# Exploring a minibinder's interface with a CgmR-like domain

The surface this binder covers combines exposed tryptophans, a helical stretch containing valine and glycine, and a loop where a phenylalanine sits among charged residues. It belongs to a TetR transcriptional regulator CgmR-like C-terminal domain-containing protein from Hyphomicrobiales.

Target sequence: MVDHRKQPSKKHRPDALSDNAFTPHEIASDTSWADLPEMEQPPVSADAYVQAYLADPETYWWSTNDYSSREADVVLKRVLAIIAQARLPDHKQALGQLGVGPLENMMSDALLDLLGPWMPFTAAMCYALGSVRMEFEPPALQRRLATMILHSQGKDR

Starting minibinder, 64 residues long: NIILAILEKLMIIVESIMDEAIEIQSSPGKSPEEKKIAREAYFELRYILKQLRYLYRKEKEKNQ

Modelled complex:
Amino acid sequence: MVDHRKQPSKKHRPDALSDNAFTPHEIASDTSWADLPEMEQPPVSADAYVQAYLADPETYWWSTNDYSSREADVVLKRVLAIIAQARLPDHKQALGQLGVGPLENMMSDALLDLLGPWMPFTAAMCYALGSVRMEFEPPALQRRLATMILHSQGKDR
Amino acid sequence: NIILAILEKLMIIVESIMDEAIEIQSSPGKSPEEKKIAREAYFELRYILKQLRYLYRKEKEKNQ
């Protein structure tokens, strides 16, 4: 079983996927995730990238989709950074796109473990996670996500 | 199991086409129409891939 995604070397990858690597503080501190070397005129900063995505998700959709050509941690950091700046109702399109794209692709107990520091979820996070199509996921995972969302909404977030 | 082998090959093919769609969208030399088609194809194929992964898991469960 070999997918077309490059198989990562276990000895070459340090603990980049640790719970601390995806906290709000860590994402704000190391903005290398915002680099878009594929573009002729990339956004000049992480904030510029996030705002460009929010303003025009149809142009930037590729930057958060399918980690098979990019490191999964870079994609998740982009997703979380965008959600952190999103507002409802203005950014419903961007949030929905993050839900049916990268969040759905990464949906797992491991993802939900990494989202712990983001609890209680903001309304934007709940909207993005609520856009994930869970019908093909194990029932326990479906219940876990639903519980995290309900807990966050009960806290008036 | 021949069904599992077929599903694995289909998933690889779908993933390869999805990677091409991303490359088209990020390329400065592609037309706006090509980019629109690439985006539409990507999201359609992503849902197909999700269904293929589900079918793979169900078939694997039958043979366990």

All structures and effects on binding described here are computed rather than measured.

The binder's first helix rests Ile22 and Gln25 against the target's Trp61. Its second helix surrounds that tryptophan with Arg39, Tyr42 and Phe43, then runs on toward the target's Phe136. Each mutant is made from, and compared with, the best design so far.

## I22Y

What happens when Ile22, on the first helix, becomes tyrosine?

Prediction: Binding is essentially unchanged in silico. Isoleucine packs against the target's Trp61, while the larger tyrosine also reaches Trp62 and Asn65 and hydrogen-bonds to Arg70. The added contacts bring no clear benefit, so Ile22 stays.

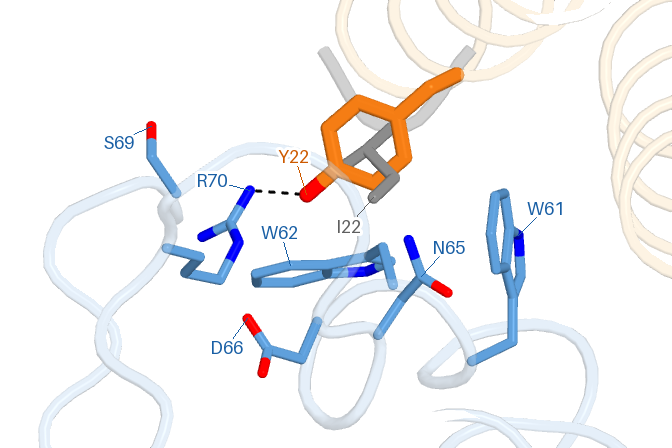
I22Y, with the old side chain in gray, the new one in orange, and target residues including Trp61, Trp62 and Arg70 in blue. Only one of the repeated predictions is pictured each time, with dashes for its possible hydrogen bonds; a bond that most other predictions lack is treated as absent in the text.

## Y47D

How does aspartate fare in place of Tyr47 on the second helix?

Prediction: The mutant performs about as well as the starting design. Tyrosine lies against the target's Arg133 and Phe136 and hydrogen-bonds to Glu135. In a shifted pose, aspartate forms a salt bridge with Arg133 but approaches the target's negatively charged Glu104. These changes may cancel out, and Tyr47 is kept.

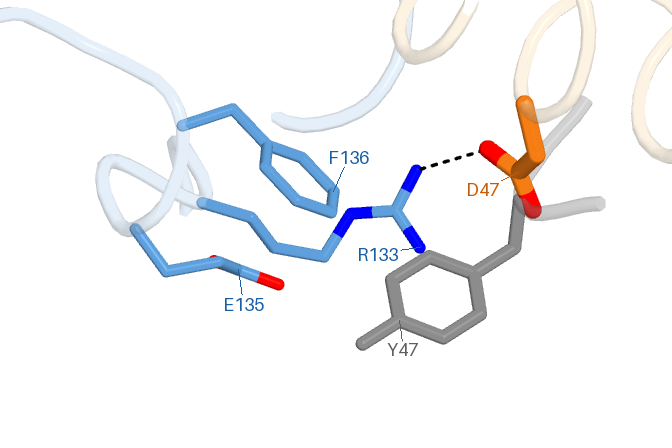
Y47D beside the target's Arg133, Glu135 and Phe136.

## R39E

What does reversing the charge of the second helix's Arg39 do?

Prediction: R39E is predicted to impair binding. Arginine packs against the target's Glu58 and Trp61 and hydrogen-bonds to Gln97. The mutant cannot be placed reliably on the target, so repulsion from Glu58 is only a plausible explanation.

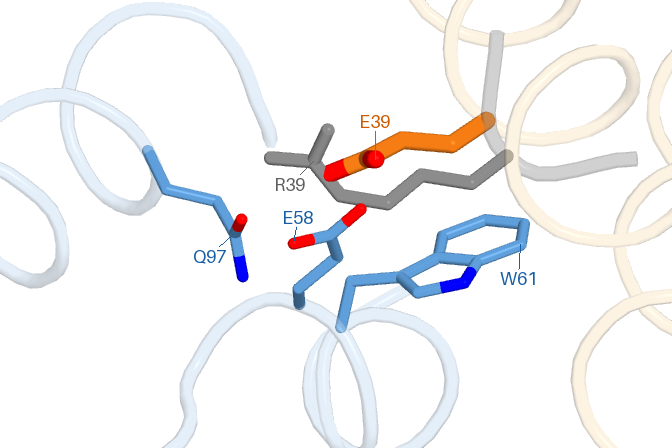
R39E with the target's Glu58, Trp61 and Gln97.

## R46S

What if Arg46, midway along the second helix, becomes serine?

Prediction: The result is a large predicted gain. Arginine rests against the target's Asn105 and hydrogen-bonds to it, whereas serine only grazes Val100. The binder shifts, bringing its Ile22 against the target's Trp62. A long side chain here may prevent the helices from settling, at a cost greater than its hydrogen bond is worth. R46S is carried forward as the best design so far.

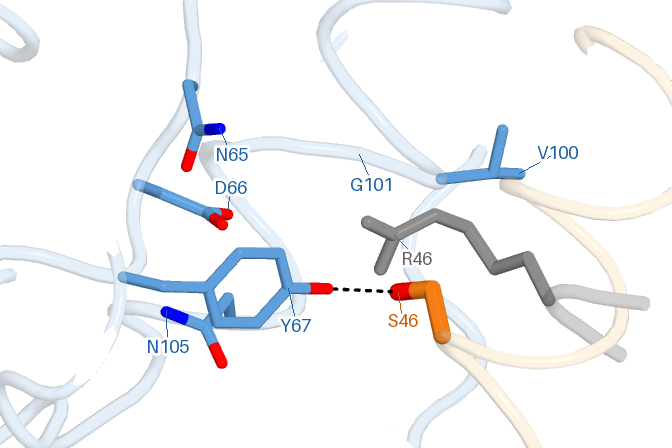
R46S among target residues including Val100, Gly101 and Asn105.

## R39H

With Ser46 in place, how does histidine compare with the binder's Arg39?

Prediction: The two are about level in silico. Although the pose moves, histidine preserves the packing against the target's Glu58 and Trp61 and the hydrogen bond to Gln97. Histidine is usually neutral, which suggests that a positive charge is not essential here. Arg39 remains.

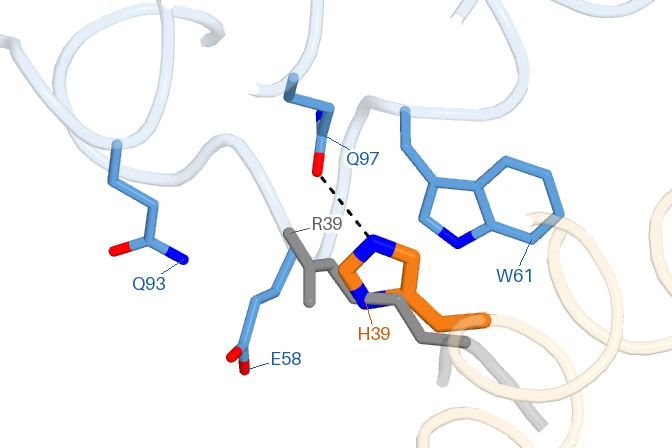
R39H near the target's Glu58, Trp61 and Gln97.

## S46I

What follows from exchanging the binder's Ser46 for isoleucine?

Prediction: S46I underperforms in silico. Where serine brushes the target's Val100, isoleucine presses against Gly101 and Asn105, and the binder moves. Arginine and isoleucine have very different chemistry, yet both trail serine, so limited room is a likely explanation.

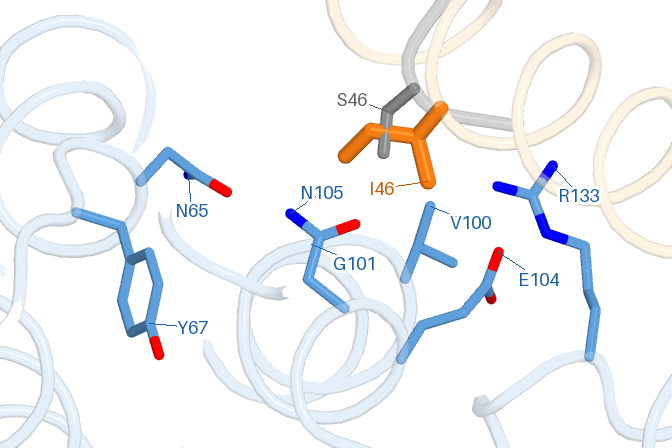
S46I facing the target's Val100, Gly101 and Asn105.

## P28W

Does it matter if Pro28, in the binder's loop, becomes tryptophan?

Prediction: No appreciable change in binding is expected. Proline has no consistent partner, while tryptophan reaches the target's Glu40. Elsewhere, the binder's Met18 and Asp19 meet the target's His12, and Asp19 pairs with its Lys11. These peripheral contacts seem to add little, and the mutation is set aside.

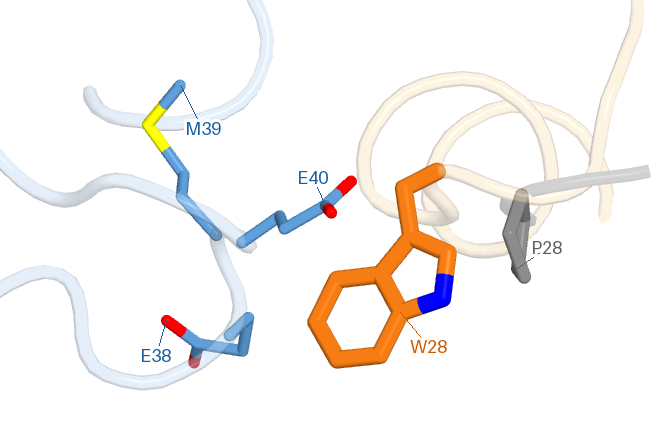
P28W near the target's Glu38, Met39 and Glu40, with the old binder superimposed on the new pose.

## R39W

What does tryptophan do in place of the binder's Arg39?

Prediction: It brings a large predicted loss. Tryptophan still packs against the target's Glu58 and Trp61 and hydrogen-bonds to Gln97, so the contacts do not explain the result. The pose shifts, but it also does with histidine. One possibility is that the larger, rigid ring system fits only with strain.

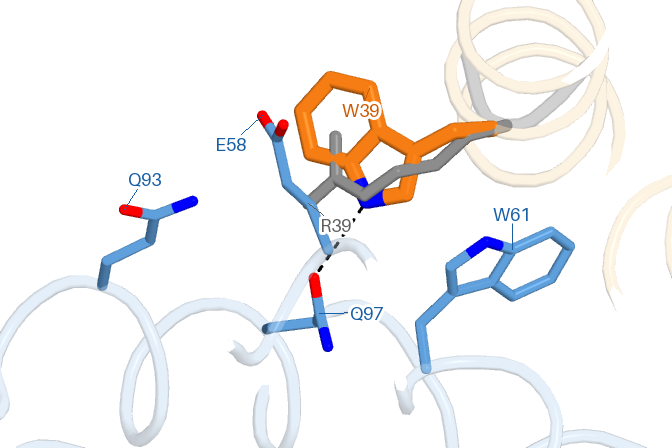
R39W alongside the target's Glu58, Trp61 and Gln97.

## Y42Q

How does the design respond when Tyr42, on the second helix, becomes glutamine?

Prediction: Y42Q is predicted to impair binding severely. In the best design so far, tyrosine lies against the target's Trp61 and Tyr67. No dependable bound arrangement emerges for the mutant, but a flexible, polar amide is probably a poor substitute for a broad ring among aromatic neighbors.

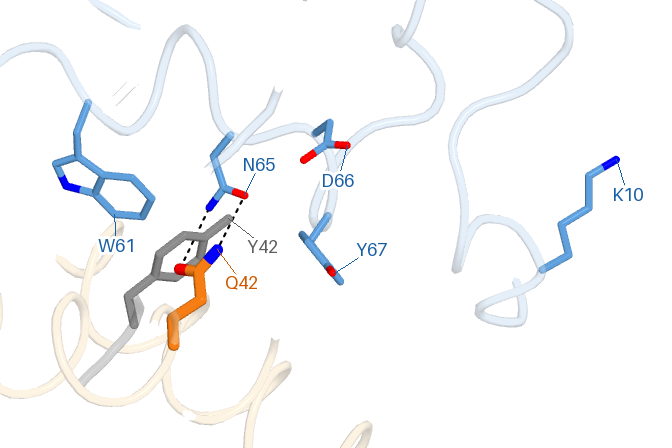
Y42Q with target residues including Trp61, Asn65 and Tyr67.

## R39E with Ser46

What does glutamate at binder position 39 do now that Ser46 is present?

Prediction: R39E again underperforms in silico. Glutamate keeps contact with the target's Trp61, but lacks arginine's hydrogen bond to Gln97 and puts a negative charge near Glu58. The binder's Phe43 also loses touch with Gln97. Both repulsion and lost contacts may contribute, and Arg39 stays.

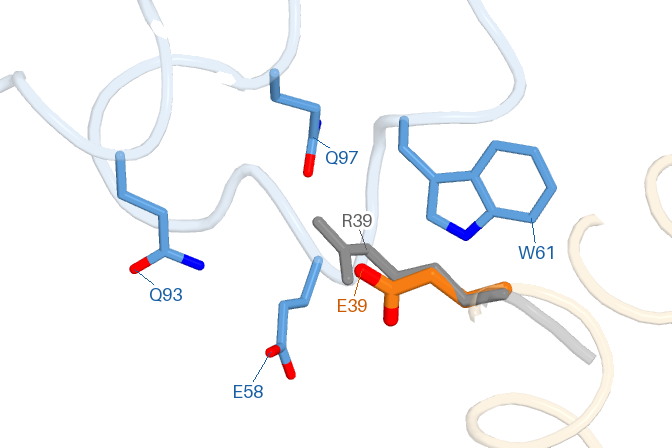
R39E beside the target's Glu58, Trp61, Gln93 and Gln97.

## M18I

What if isoleucine replaces Met18 on the first helix?

Prediction: This is a predicted loss. Both side chains touch the target's Tyr67, but contacts elsewhere rearrange. New hydrogen bonds form, while the binder's Ile22 leaves the target's Trp62 and the binder's Arg53 loses its hydrogen bond to Asn105. Branched isoleucine may adapt less readily than flexible methionine, though the contacts point to no single cause.

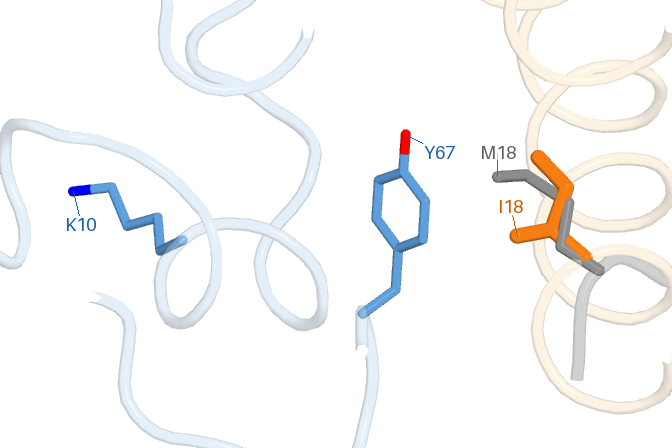
M18I near the target's Lys10 and Tyr67.

## Y42V

How does valine compare with the binder's Tyr42?

Prediction: Y42V underperforms by a wide margin in silico. Valine touches the target's Trp61 but no longer reaches Tyr67. As the pose shifts, the binder's Ile22 trades the target's Trp61 and Trp62 for Tyr67. Together with Y42Q, this suggests that the position needs the reach and flat face of a ring, beyond simple hydrophobicity.

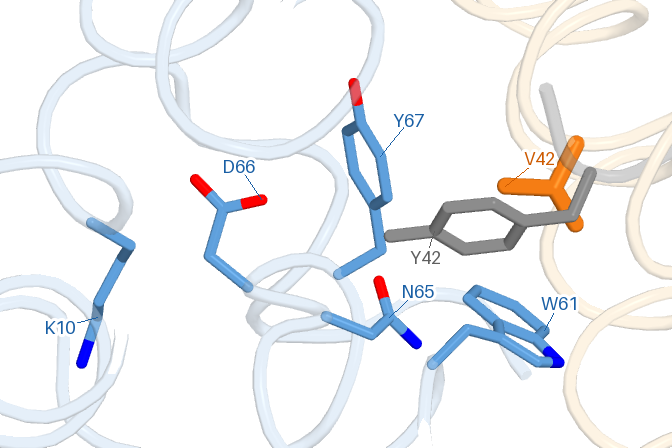
Y42V among the target's Trp61, Asn65, Asp66 and Tyr67.

## Y47L

What is the effect of turning the binder's Tyr47 into leucine?

Prediction: The mutation is predicted to impair binding. In a shifted pose, leucine stays against the target's Arg133 but gives up the contact with Phe136 and the hydrogen bond to Glu135. Aspartate, tolerated in the starting design, offers a salt bridge in exchange. This charged loop may therefore reward a polar interaction, which leucine cannot supply.

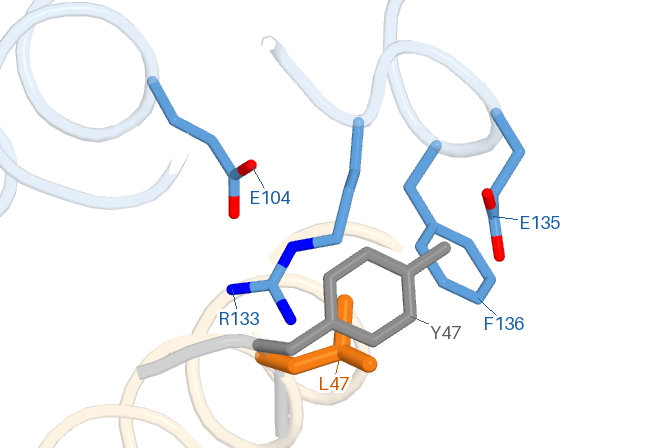
Y47L with the target's Glu104, Arg133, Glu135 and Phe136.

## D19N

What happens when Asp19, on the first helix, becomes neutral asparagine?

Prediction: Computed binding holds roughly steady. Aspartate has no persistent contact in the best design so far, while asparagine packs against the target's His12 and hydrogen-bonds to it. Meanwhile, the binder's Ile22 loses the target's Trp62, possibly offsetting any benefit. Asp19 is retained.

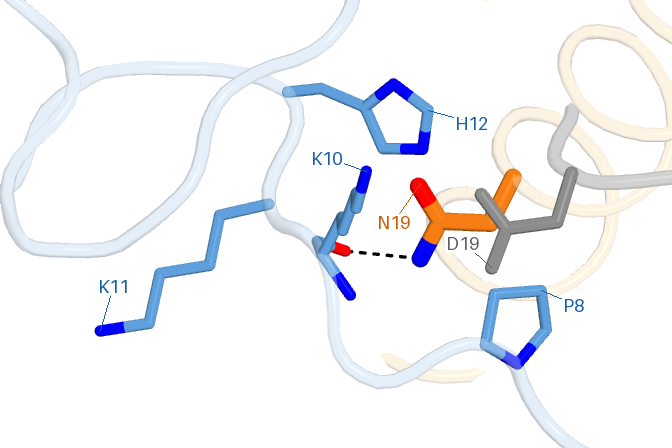
D19N beside the target's Pro8, Lys10, Lys11 and His12.

## P28S

How does serine fare in place of Pro28 in the binder's loop?

Prediction: P28S is about neutral in silico. The pose shifts, but neither residue makes lasting contact with the target. With tryptophan also making little difference, this position appears tolerant. Proline stays.

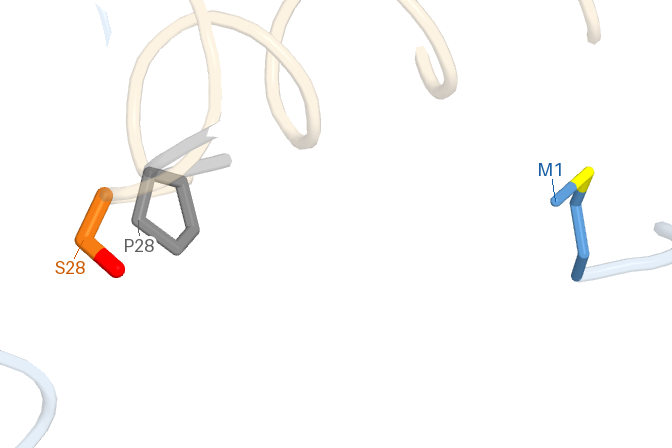
P28S with the target's Met1.

## S26K

What if Ser26, at the end of the first helix, becomes lysine?

Prediction: S26K outperforms the best design so far in silico. Serine has no regular partner, whereas lysine lies against the target's Trp62 and forms a salt bridge with Asp66. Its hydrocarbon stem and charged tip seem well matched to an aromatic ring beside an acid. The pose also adjusts, and the binder's Gln25 and Tyr42 gain hydrogen bonds to the target's backbone at Thr59 and Asn65, respectively. The mutation is kept.

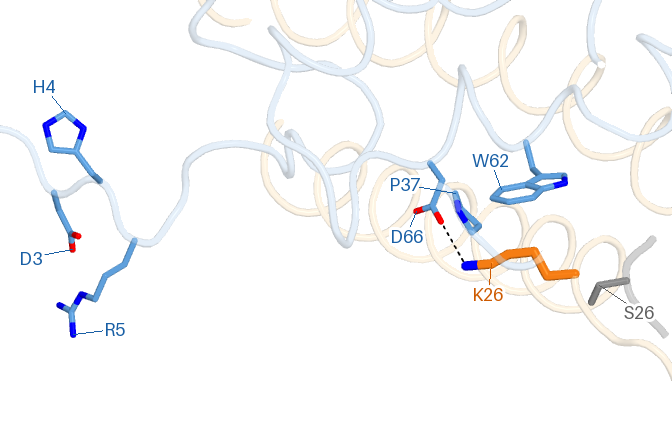
S26K with target residues including Trp62 and Asp66.

## The design with R46S and S26K

The best design overall carries R46S and S26K. It far outperforms the starting design in silico, and its interface is modelled with confidence.

Final sequence: NIILAILEKLMIIVESIMDEAIEIQKSPGKSPEEKKIAREAYFELSYILKQLRYLYRKEKEKNQ

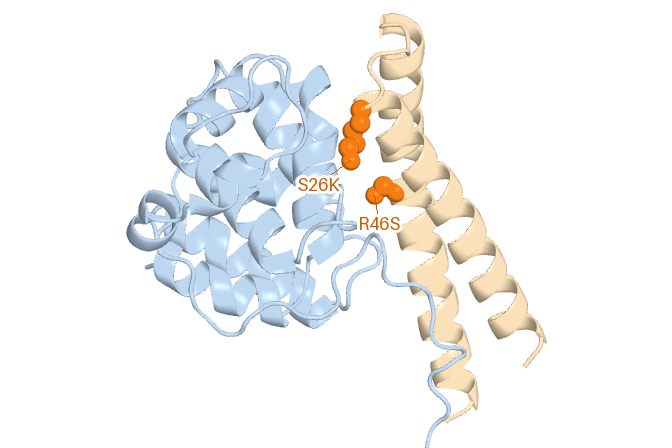
The whole final complex, with the target in pale blue, the binder in pale orange, and the binder's Lys26 and Ser46 side chains as orange spheres.

## What this target wants from a binder

The predictions favor a binder that encloses the target's Trp61 with Ile22, Gln25, Arg39, Tyr42 and Phe43. At binder position 42, aromatic tyrosine is strongly preferred to glutamine or valine. Position 39 accepts arginine or histidine, but bulky tryptophan and a negative charge beside the target's Glu58 are best avoided. At binder position 18, methionine is favored over isoleucine.

Farther along, the binder's Tyr47, Gln51 and Tyr54 cover the target's Phe136, and Lys50 pairs with its Glu137. Of these binder positions, only 47 is varied, and it appears to favor a side chain capable of polar contacts over a purely hydrophobic one.

Above all, the predictions favor a small residue such as serine at binder position 46, facing the target's Val100 and Gly101, even though larger ones make more contact. At binder position 26 they favor a long, positively charged side chain that can lie along the target's Trp62 and reach Asp66.